Designing a minibinder against the Vibrio UPF0102 protein VEZ01S_38_00600

A surface that mixes oily side chains with charged ones sets a binder two tasks: covering the hydrocarbon, and leaving each charge with either water or a suitable partner. The site on VEZ01S_38_00600, a UPF0102 protein from Vibrio, posed this problem. One helix displayed methionines and leucines among lysines, bordered by phenylalanines from a strand and by largely polar loops.

The target sequence was: MSLLNKLAIGHKYEAKAQRYLAKQGLDFIEKNFHAKCGEIDLIMKDKQEFVFVEVKYRKQQHYGSGVDAVSHSKQLKIKKTAMLWMMKNNLSPSHTYFRFDVISLSSDPEKVEWIQNAIVEG

The 64-residue binder started as: SYERLIERLRERLPPEVVEFFIKRFPDLKKVSSFEVYFTMAEFILSKGYPPEVLEEFVDIFDSQ

Predicted complex (target, then binder):
């Protein structure tokens, strides 16, 4: 699979994740926020809470877990990038409600796994 | 080493930000990276610095 095809597949599943979360009542803020320290796939708002979303795509049958854990390294990148995003939006981290979610998607539209607070502080 | 980290911070960051870091984190044992990023982001924002200052801090801090 070429690099261009991998990017197109990623954008498709990010768009699917955005639509799924909107149906769940979340408001869309921004997608594909890039910074030197990392990236955030999708930023949503759940009432008063900003939701930083990692979107994962599962092509093959997995071996027991419904949602793969996000590596510790990736979790740190997401956290750092979220701090930067809040600063760029003049949001104080200590006065802003936010959380980190993981959503896992496949070609099967019925198999959406959304884990709220999947990446915790620590 | 901690001293080398401070030297690198001083080369690229405002002195006020570096002095705050030294005072708040005199060593990095038993301090999570998230606590460092959170605390520094809050301070930098509170002083009115642009987001690029935090980005520079993170770049230097992560290169340890």
């Amino acid at each position: 699979m070429s690099l261009l095809n991998k990017l197109a597949i990623g954008h498709k599943y990010e768009a699917k994740a955005q639509r799924y979360l909107a149906k769940q009542g979340l408001d869309f803020i921004e997608k594909n926020f890039h910074a030197k320290c990392g990236e955030i796939d999708l930023i949503m708002k759940d009432k008063q809470e900003f939701v930083f979303v990692e979107v994962k795509y599962r092509k093959q049958q997995h071996y027991g877990s419904g949602v793969d854990a996000v590596s510790h390294s990736k979790q740190l990148k997401i956290k750092k990038t979220a701090m930067l995003w809040m600063m760029k939006n003049n949001l104080s981290p200590s006065h802003t409600y936010f959380r980190f979610d993981v959503i896992s998607l496949s070609s099967d539209p019925e198999k959406v796994e959304w884990i709220q607070n999947a990446i915790v502080e620590g | 080493s901690y001293e080398r980290l401070i030297e690198r911070l001083r080369e690229r960051l405002p002195p006020e930000v570096v002095e705050f870091f030294i005072k708040r984190f005199p060593d990095l044992k038993k301090v999570s990276s998230f606590e460092v990023y959170f605390t520094m982001a809050e301070f930098i924002l509170s002083k009115g610095y642009p987001p690029e200052v935090l980005e520079e801090f993170v770049d230097i801090f992560d290169s340890q």

All structures and binding outcomes described here were computed predictions, and none was measured. The starting binder laid its third and fourth helices against the target helix carrying Leu76, Lys79, Lys80, Met83, Leu84, Met87 and Lys88. Each round altered the parent sequence, meaning the best design up to that point, and only an improved variant replaced it.

In round 1, grafting Phe38 to Gln onto the binder left its predicted grip on the target about the same. The phenylalanine, in the third helix, had rested against target Met83, Pro93 and Ser94, and glutamine kept Met83 and Pro93. An aromatic ring seemed dispensable here, but without a gain Phe38 stayed.

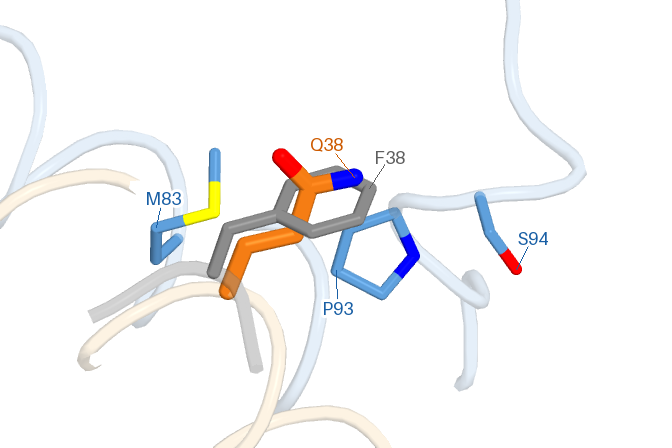
Binder Phe38 to Gln is shown with the old side chain in gray, the new one in orange, and target Met83, Pro93 and Ser94 in blue. Throughout, dashed lines are the polar contacts of just the one model drawn; the discussion ignores those that don't recur across predictions.

In round 2, the variant combining Ser32 to Leu with Phe34 to Arg had a far weaker predicted bond with the target. Ser32, in a binder loop, had only grazed target Gly122, whereas Phe34, in the third helix, had lain against target Lys79, Met83 and Glu121. The variant could not be placed reliably on the target, so its contacts were unknown. A positive charge between a lysine and a methionine was a plausible cause, although the two mutations were not separated. Both were dropped.

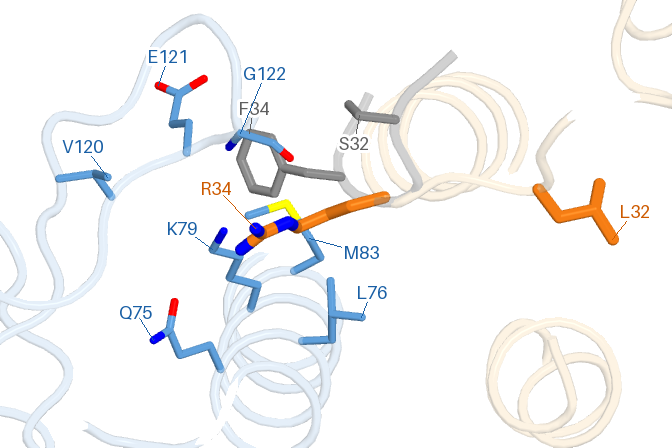
Ser32 to Leu and Phe34 to Arg are laid onto the earlier design's pose, near target Lys79, Met83, Glu121 and Gly122.

When Asp59 to Glu was made in round 3, the binder was predicted to bind better. Either acid formed a salt bridge from the fourth helix to target Lys36, and elsewhere binder Phe38 gained contact with target Phe98. Glutamate is one methylene longer, and its reach may have preserved the ion pair while the binder settled more comfortably. Glu59 entered the parent sequence.

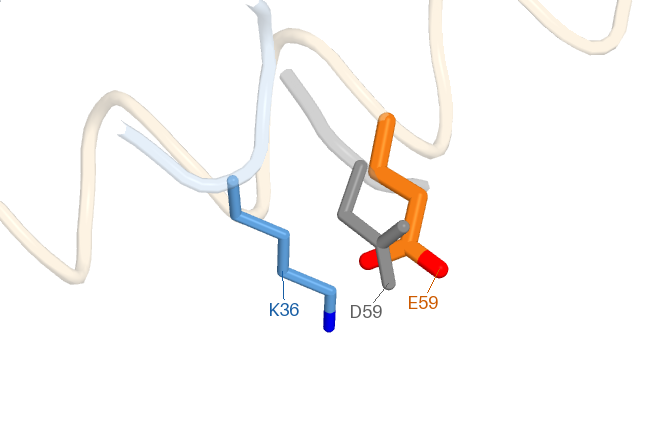
Asp59 to Glu is shown beside target Lys36.

Round 4 introduced Tyr37 to Trp, which greatly loosened the modelled grip. The tyrosine, in the third helix, had leaned on target Lys80, and tryptophan touched both Lys80 and Leu76. These contacts did not explain the loss, though the broader ring may have fitted awkwardly against the target helix. Tyr37 was retained.

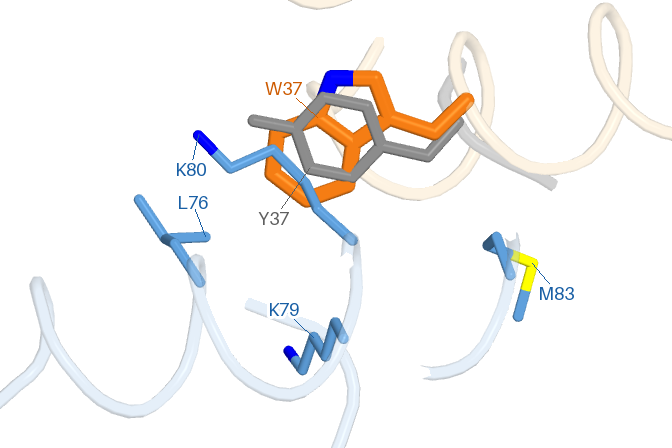
Tyr37 to Trp is shown with target Leu76, Lys79, Lys80 and Met83.

In the Glu35 to Lys variant of round 5, the predicted bond was stronger than in the parent sequence. Neither side chain made a persistent contact with the target from this third-helix position, so no direct interaction accounted for the gain. The charge reversal might have acted at a distance or within the binder itself. Lys35 was carried forward.

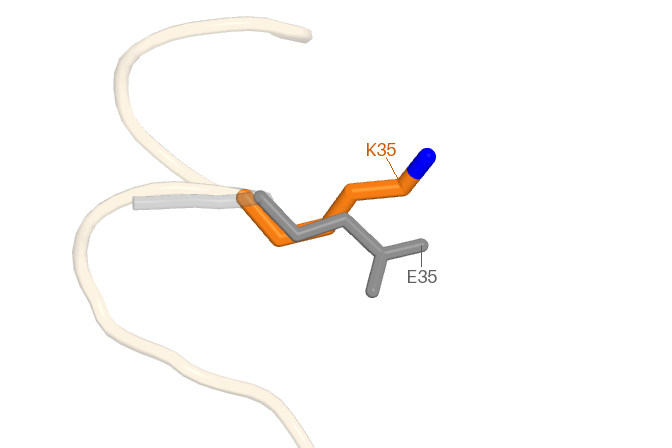
Glu35 to Lys is shown with no target residue close enough to be drawn.

With Ser33 to Arg in round 6, the binder was expected to bind better. Both residues met target Leu76 from the beginning of the third helix, while binder Tyr37 lost the contact it had by then with that leucine. Arginine can lay its hydrocarbon stem along a leucine and keep its charged tip in water, which may have suited this edge of the site. Arg33 joined the parent sequence.

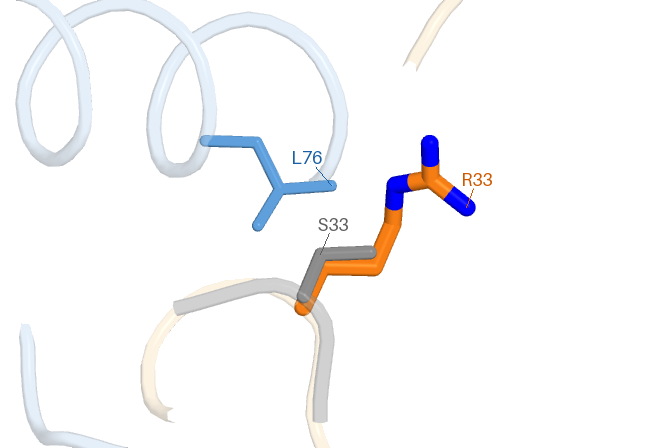
Ser33 to Arg is shown next to target Leu76.

In round 7, placing Val58 to Ser in the parent sequence sharply weakened its predicted hold. Valine had pressed against target Lys80 from the fourth helix, but serine found no lasting partner. Binder Glu55 also stopped packing against target Lys36, although Tyr37 regained target Leu76. Much of a lysine side chain is hydrocarbon, and a small polar residue probably covered it poorly. Val58 stayed.

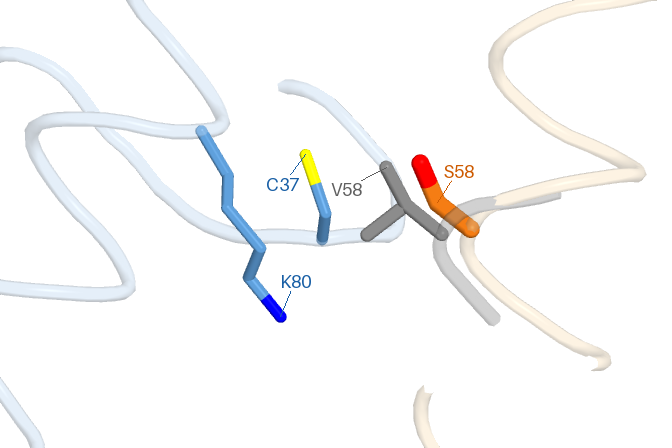
Val58 to Ser is shown with target Cys37 and Lys80.

The Phe34 to Leu variant of round 8 had a much weaker computed bond than the parent sequence. The ring had spanned target Lys79, Met83, Phe98 and Glu121, of which leucine reached only Lys79. Binder Leu54 lost target Met83 as well. Because leucine is also hydrophobic, the result suggested that this position needed the reach and flat face of the ring. Phe34 was kept.

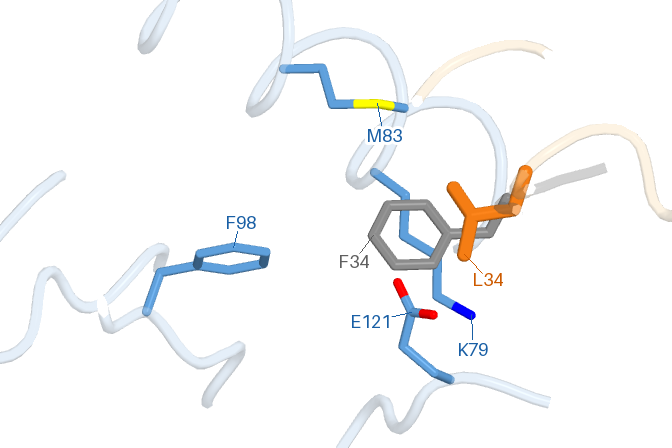
Phe34 to Leu is shown among target Lys79, Met83, Phe98 and Glu121.

When round 9 made Phe38 to Met, the binder was predicted to bind about equally well. Methionine held target Met83 and Phe98 but gave up Pro93 and Ser94, while binder Phe34 picked up target Phe100. As with glutamine, a fairly long side chain that still reached Met83 appeared sufficient. The parent sequence was unchanged.

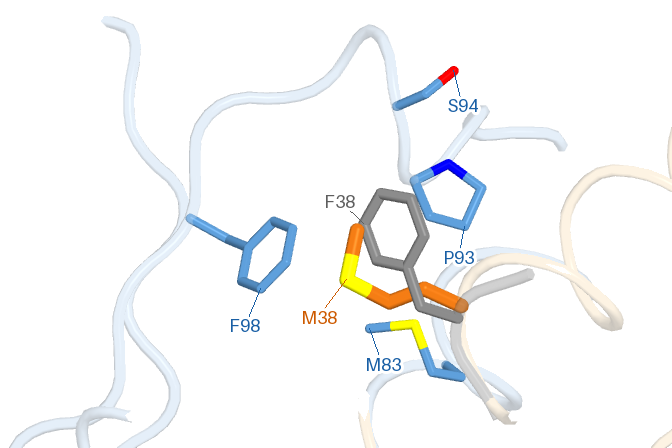
Phe38 to Met is shown with target Met83, Pro93, Ser94 and Phe98.

Grafting Arg33 to Ile onto the parent sequence in round 10 greatly reduced its predicted grip. Isoleucine still touched target Leu76, so the contacts offered no explanation. Both serine and arginine are polar, and a wholly nonpolar residue branched near the backbone may have been ill suited to the beginning of this helix. Arg33 remained.

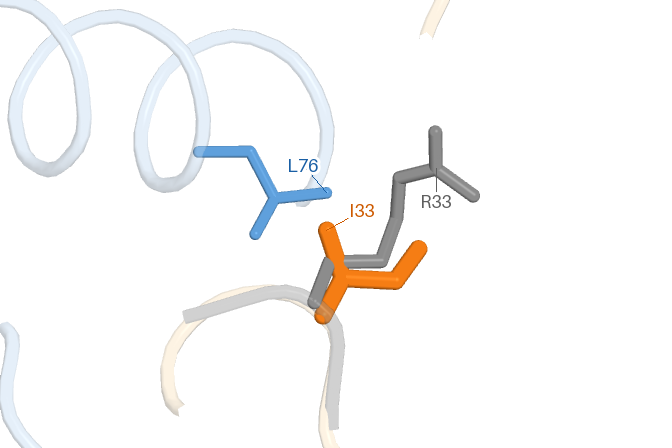
Arg33 to Ile is shown beside target Leu76.

In the Leu54 to Trp variant of round 11, the modelled bond was about as strong as before. Leucine, in the fourth helix, had covered target Met83 and Met87, and tryptophan added Lys80 and Leu84. Meanwhile binder Glu55 lost its packing against target Lys36 and its hydrogen bond to that residue's backbone. There appeared to be room for a large ring, but wider coverage brought no net benefit, and the mutation was set aside.

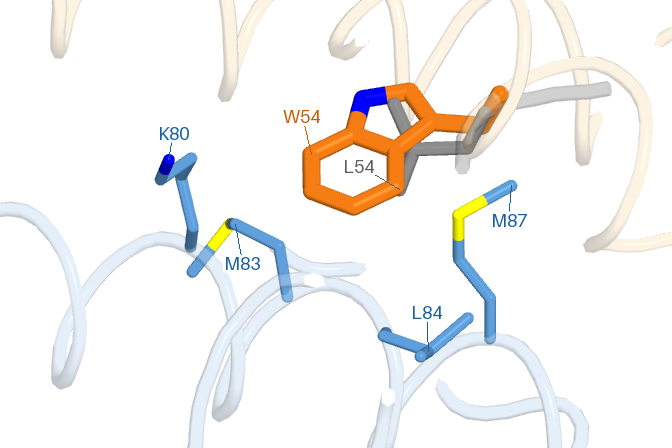
Leu54 to Trp is shown against target Lys80, Met83, Leu84 and Met87.

With Glu42 to Thr in round 12, the binder was expected to bind roughly as well as the parent sequence. From the third helix, glutamate had touched target Pro93 and formed hydrogen bonds with Ser92 and Ser94, including the Ser94 backbone. Threonine merely brushed this loop, and binder Leu45 gained target Leu91. The lost hydrogen bonds may have been worth little because water could replace them. Glu42 was left in place.

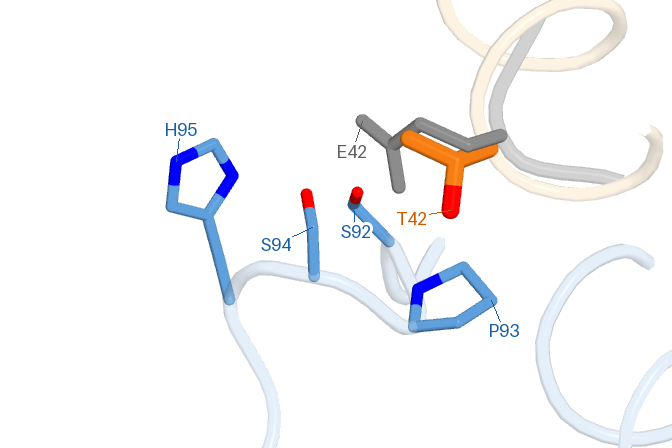
Glu42 to Thr is shown near target Ser92, Pro93, Ser94 and His95.

Round 13 introduced Leu45 to Tyr and left the predicted grip essentially unchanged. Leucine, late in the third helix, had contacted target Ser92. Tyrosine spread over target Met87, Asn90, Leu91, Ser92 and Pro93, with hydrogen bonds to the side chain and backbone of Asn90. Binder Glu42 gained packing against target Ser94, while Ala41 lost target Met87. The cost of stripping water from the loop may have cancelled the new interactions, and the tyrosine was not adopted.

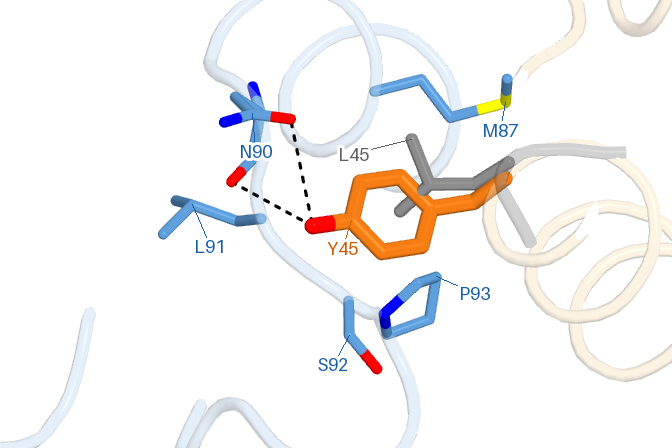
Leu45 to Tyr is shown with target Met87 and residues Asn90 through Pro93.

In the Pro51 to Glu variant of round 14, the predicted bond was far weaker. Both residues lay against target Met87 and Lys88 from early in the fourth helix, and binder Leu54 gained target Leu84, so no lost contact explained the decline. Despite the nearby lysine, no salt bridge appeared, and the carboxylate may have been left poorly solvated beside the methionine. Pro51 was retained.

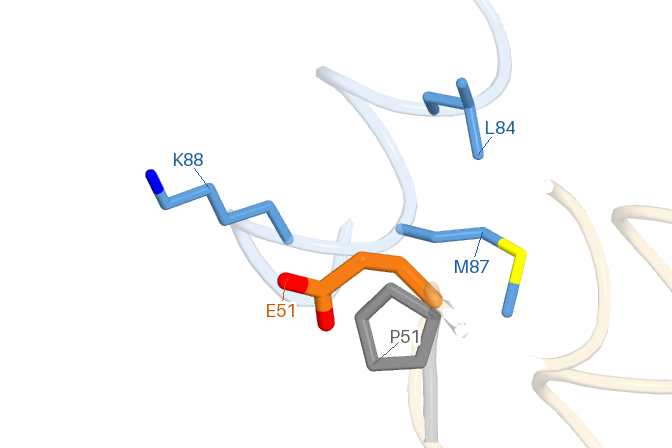
Pro51 to Glu is shown with target Leu84, Met87 and Lys88.

When Pro51 to Ala was made in round 15, the binder was predicted to bind about equally well. Alanine preserved the contacts with target Met87 and Lys88. The comparison implied that the proline ring was not essential, and that the charge or length of glutamate had caused the preceding loss. The parent sequence kept its proline.

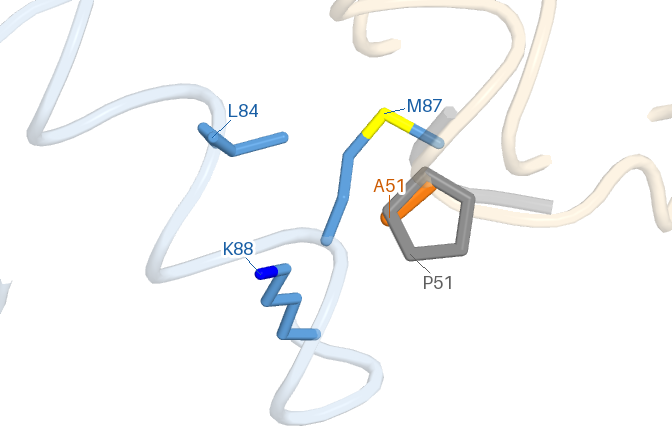
Pro51 to Ala is shown beside target Leu84, Met87 and Lys88.

In round 16, grafting Phe34 to Tyr and Phe38 to Thr together onto the parent sequence severely loosened its modelled grip. Tyr34 kept target Lys79, Met83 and Glu121 and added Gly122, but lost Phe98. Thr38 kept only target Met83, giving up Pro93, Ser94 and Phe98, and binder Ala41 lost target Met87. Uncovering Phe98 from both positions was a reasonable explanation, although neither mutation could be blamed alone. Both were discarded.

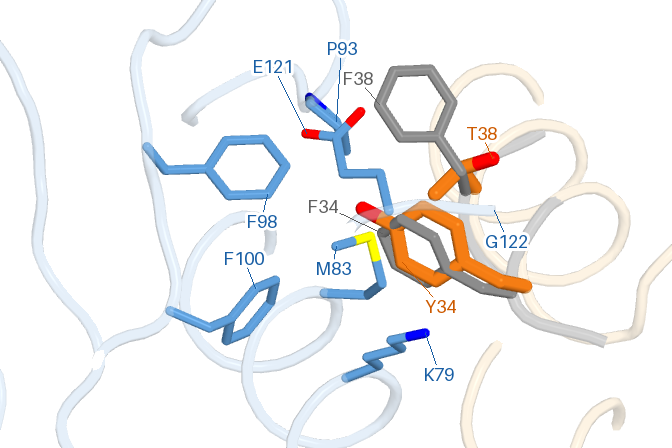
Phe34 to Tyr and Phe38 to Thr are shown with target Lys79, Met83, Pro93, Phe98, Glu121 and Gly122.

The Ser32 to Thr variant of round 17 had a computed bond about as strong as that of the parent sequence. Either loop residue rested against Gly122 at the end of the target chain. The added methyl group apparently found nothing useful to cover, and Ser32 stayed.

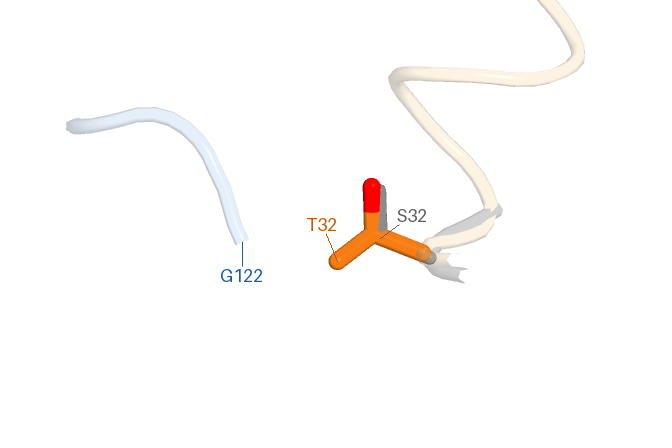
Ser32 to Thr is shown next to target Gly122.

With Glu55 to Trp in round 18, the binder was predicted to bind far worse. Glutamate, in the fourth helix, had lain against target Lys36 and Leu84 and formed a hydrogen bond to the Lys36 backbone. Tryptophan touched target Lys36 and Cys37 but lost both Leu84 and that bond. Since round 11 had lost the same hydrogen bond without a net penalty, bulk beside the loop or departure from Leu84 probably contributed. Glu55 was kept.

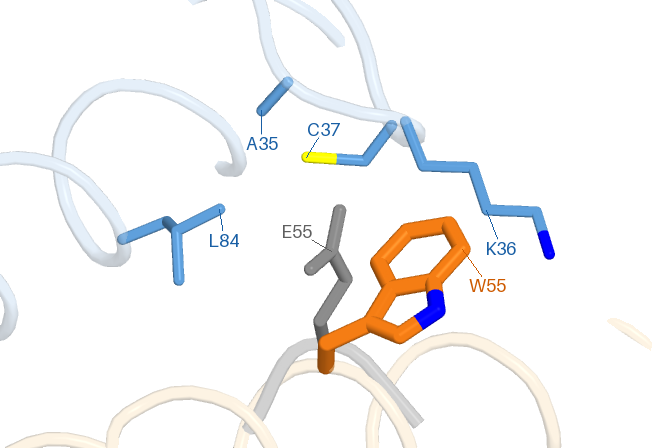
Glu55 to Trp is shown with target Ala35, Lys36, Cys37 and Leu84.

Round 19 grafted Ile44 to Gly and Leu54 to Tyr onto the parent sequence and improved its predicted grip. Isoleucine, in the third helix, had pressed against target Met87, which glycine scarcely reached. Tyrosine kept the leucine's contacts with target Met83 and Met87, added Leu84, and formed a hydrogen bond to the Lys80 backbone. Binder Pro51 lost target Met87, and Glu55 lost its packing and hydrogen bond with target Lys36. The tyrosine hydroxyl supplied a bond that tryptophan had not made, and glycine may have freed space nearby, but their separate contributions were unknown. Both mutations were kept.

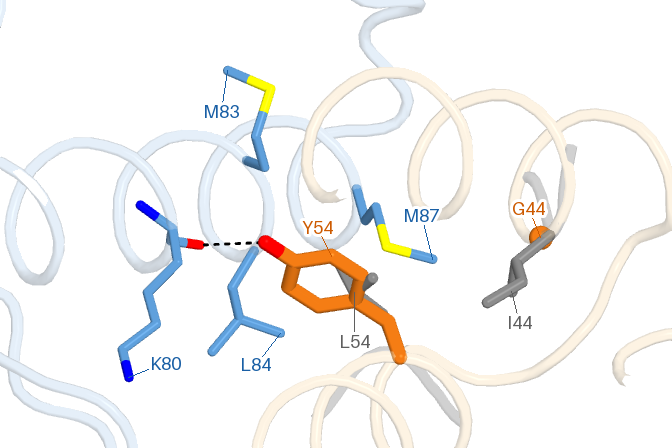
Ile44 to Gly and Leu54 to Tyr are shown with target Lys80, Met83, Leu84 and Met87.

This variant was the best design overall, carrying Ser33 to Arg, Glu35 to Lys, Ile44 to Gly, Leu54 to Tyr and Asp59 to Glu. It was predicted to bind far better than the starting binder, and its interface was modelled with confidence.

Its sequence was: SYERLIERLRERLPPEVVEFFIKRFPDLKKVSRFKVYFTMAEFGLSKGYPPEVYEEFVEIFDSQ

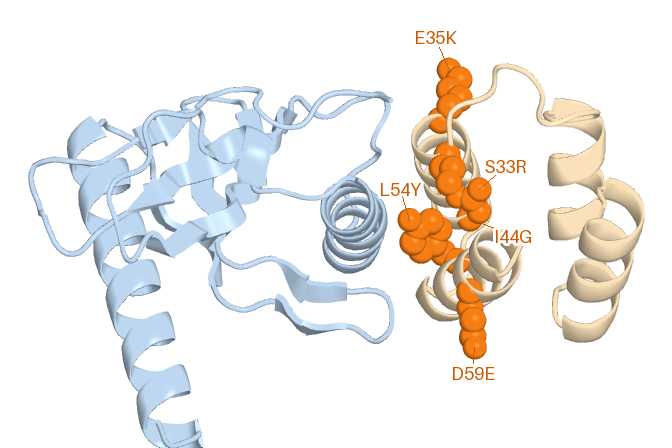
The whole final complex is shown with the target in pale blue, the binder in pale orange, and the side chains that differ from the start as orange spheres.

Taken together, the predictions favored a binder that covered the target's Met83, Met87 and Phe98 and the stems of Lys79 and Lys80 with closely fitted side chains. Binder Phe34, Tyr37 and Val58 appeared to carry this interface, calling respectively for a nonpolar aromatic ring, a ring smaller than tryptophan's and a compact hydrophobic group. Binder position 54 accepted large hydrophobic residues and did best as tyrosine, in combination with Gly44. Around the rim, the predictions favored Arg33 beside target Leu76, Glu59 paired with target Lys36, and Lys35 away from direct contact. Binder Asp62 also formed a salt bridge with target Lys80, though its importance was untested.

Binder positions 32, 38, 42 and 45 tolerated the single mutations tried, and position 51 accepted either proline or alanine. The changes to avoid, according to the predictions, were leucine at 34, serine at 58, tryptophan at 37 or 55, isoleucine at 33, glutamate at 51, and both double mutations that replaced Phe34. Overall, they favored a close fit along the target helix over additional contacts with the neighboring serine-bearing loop.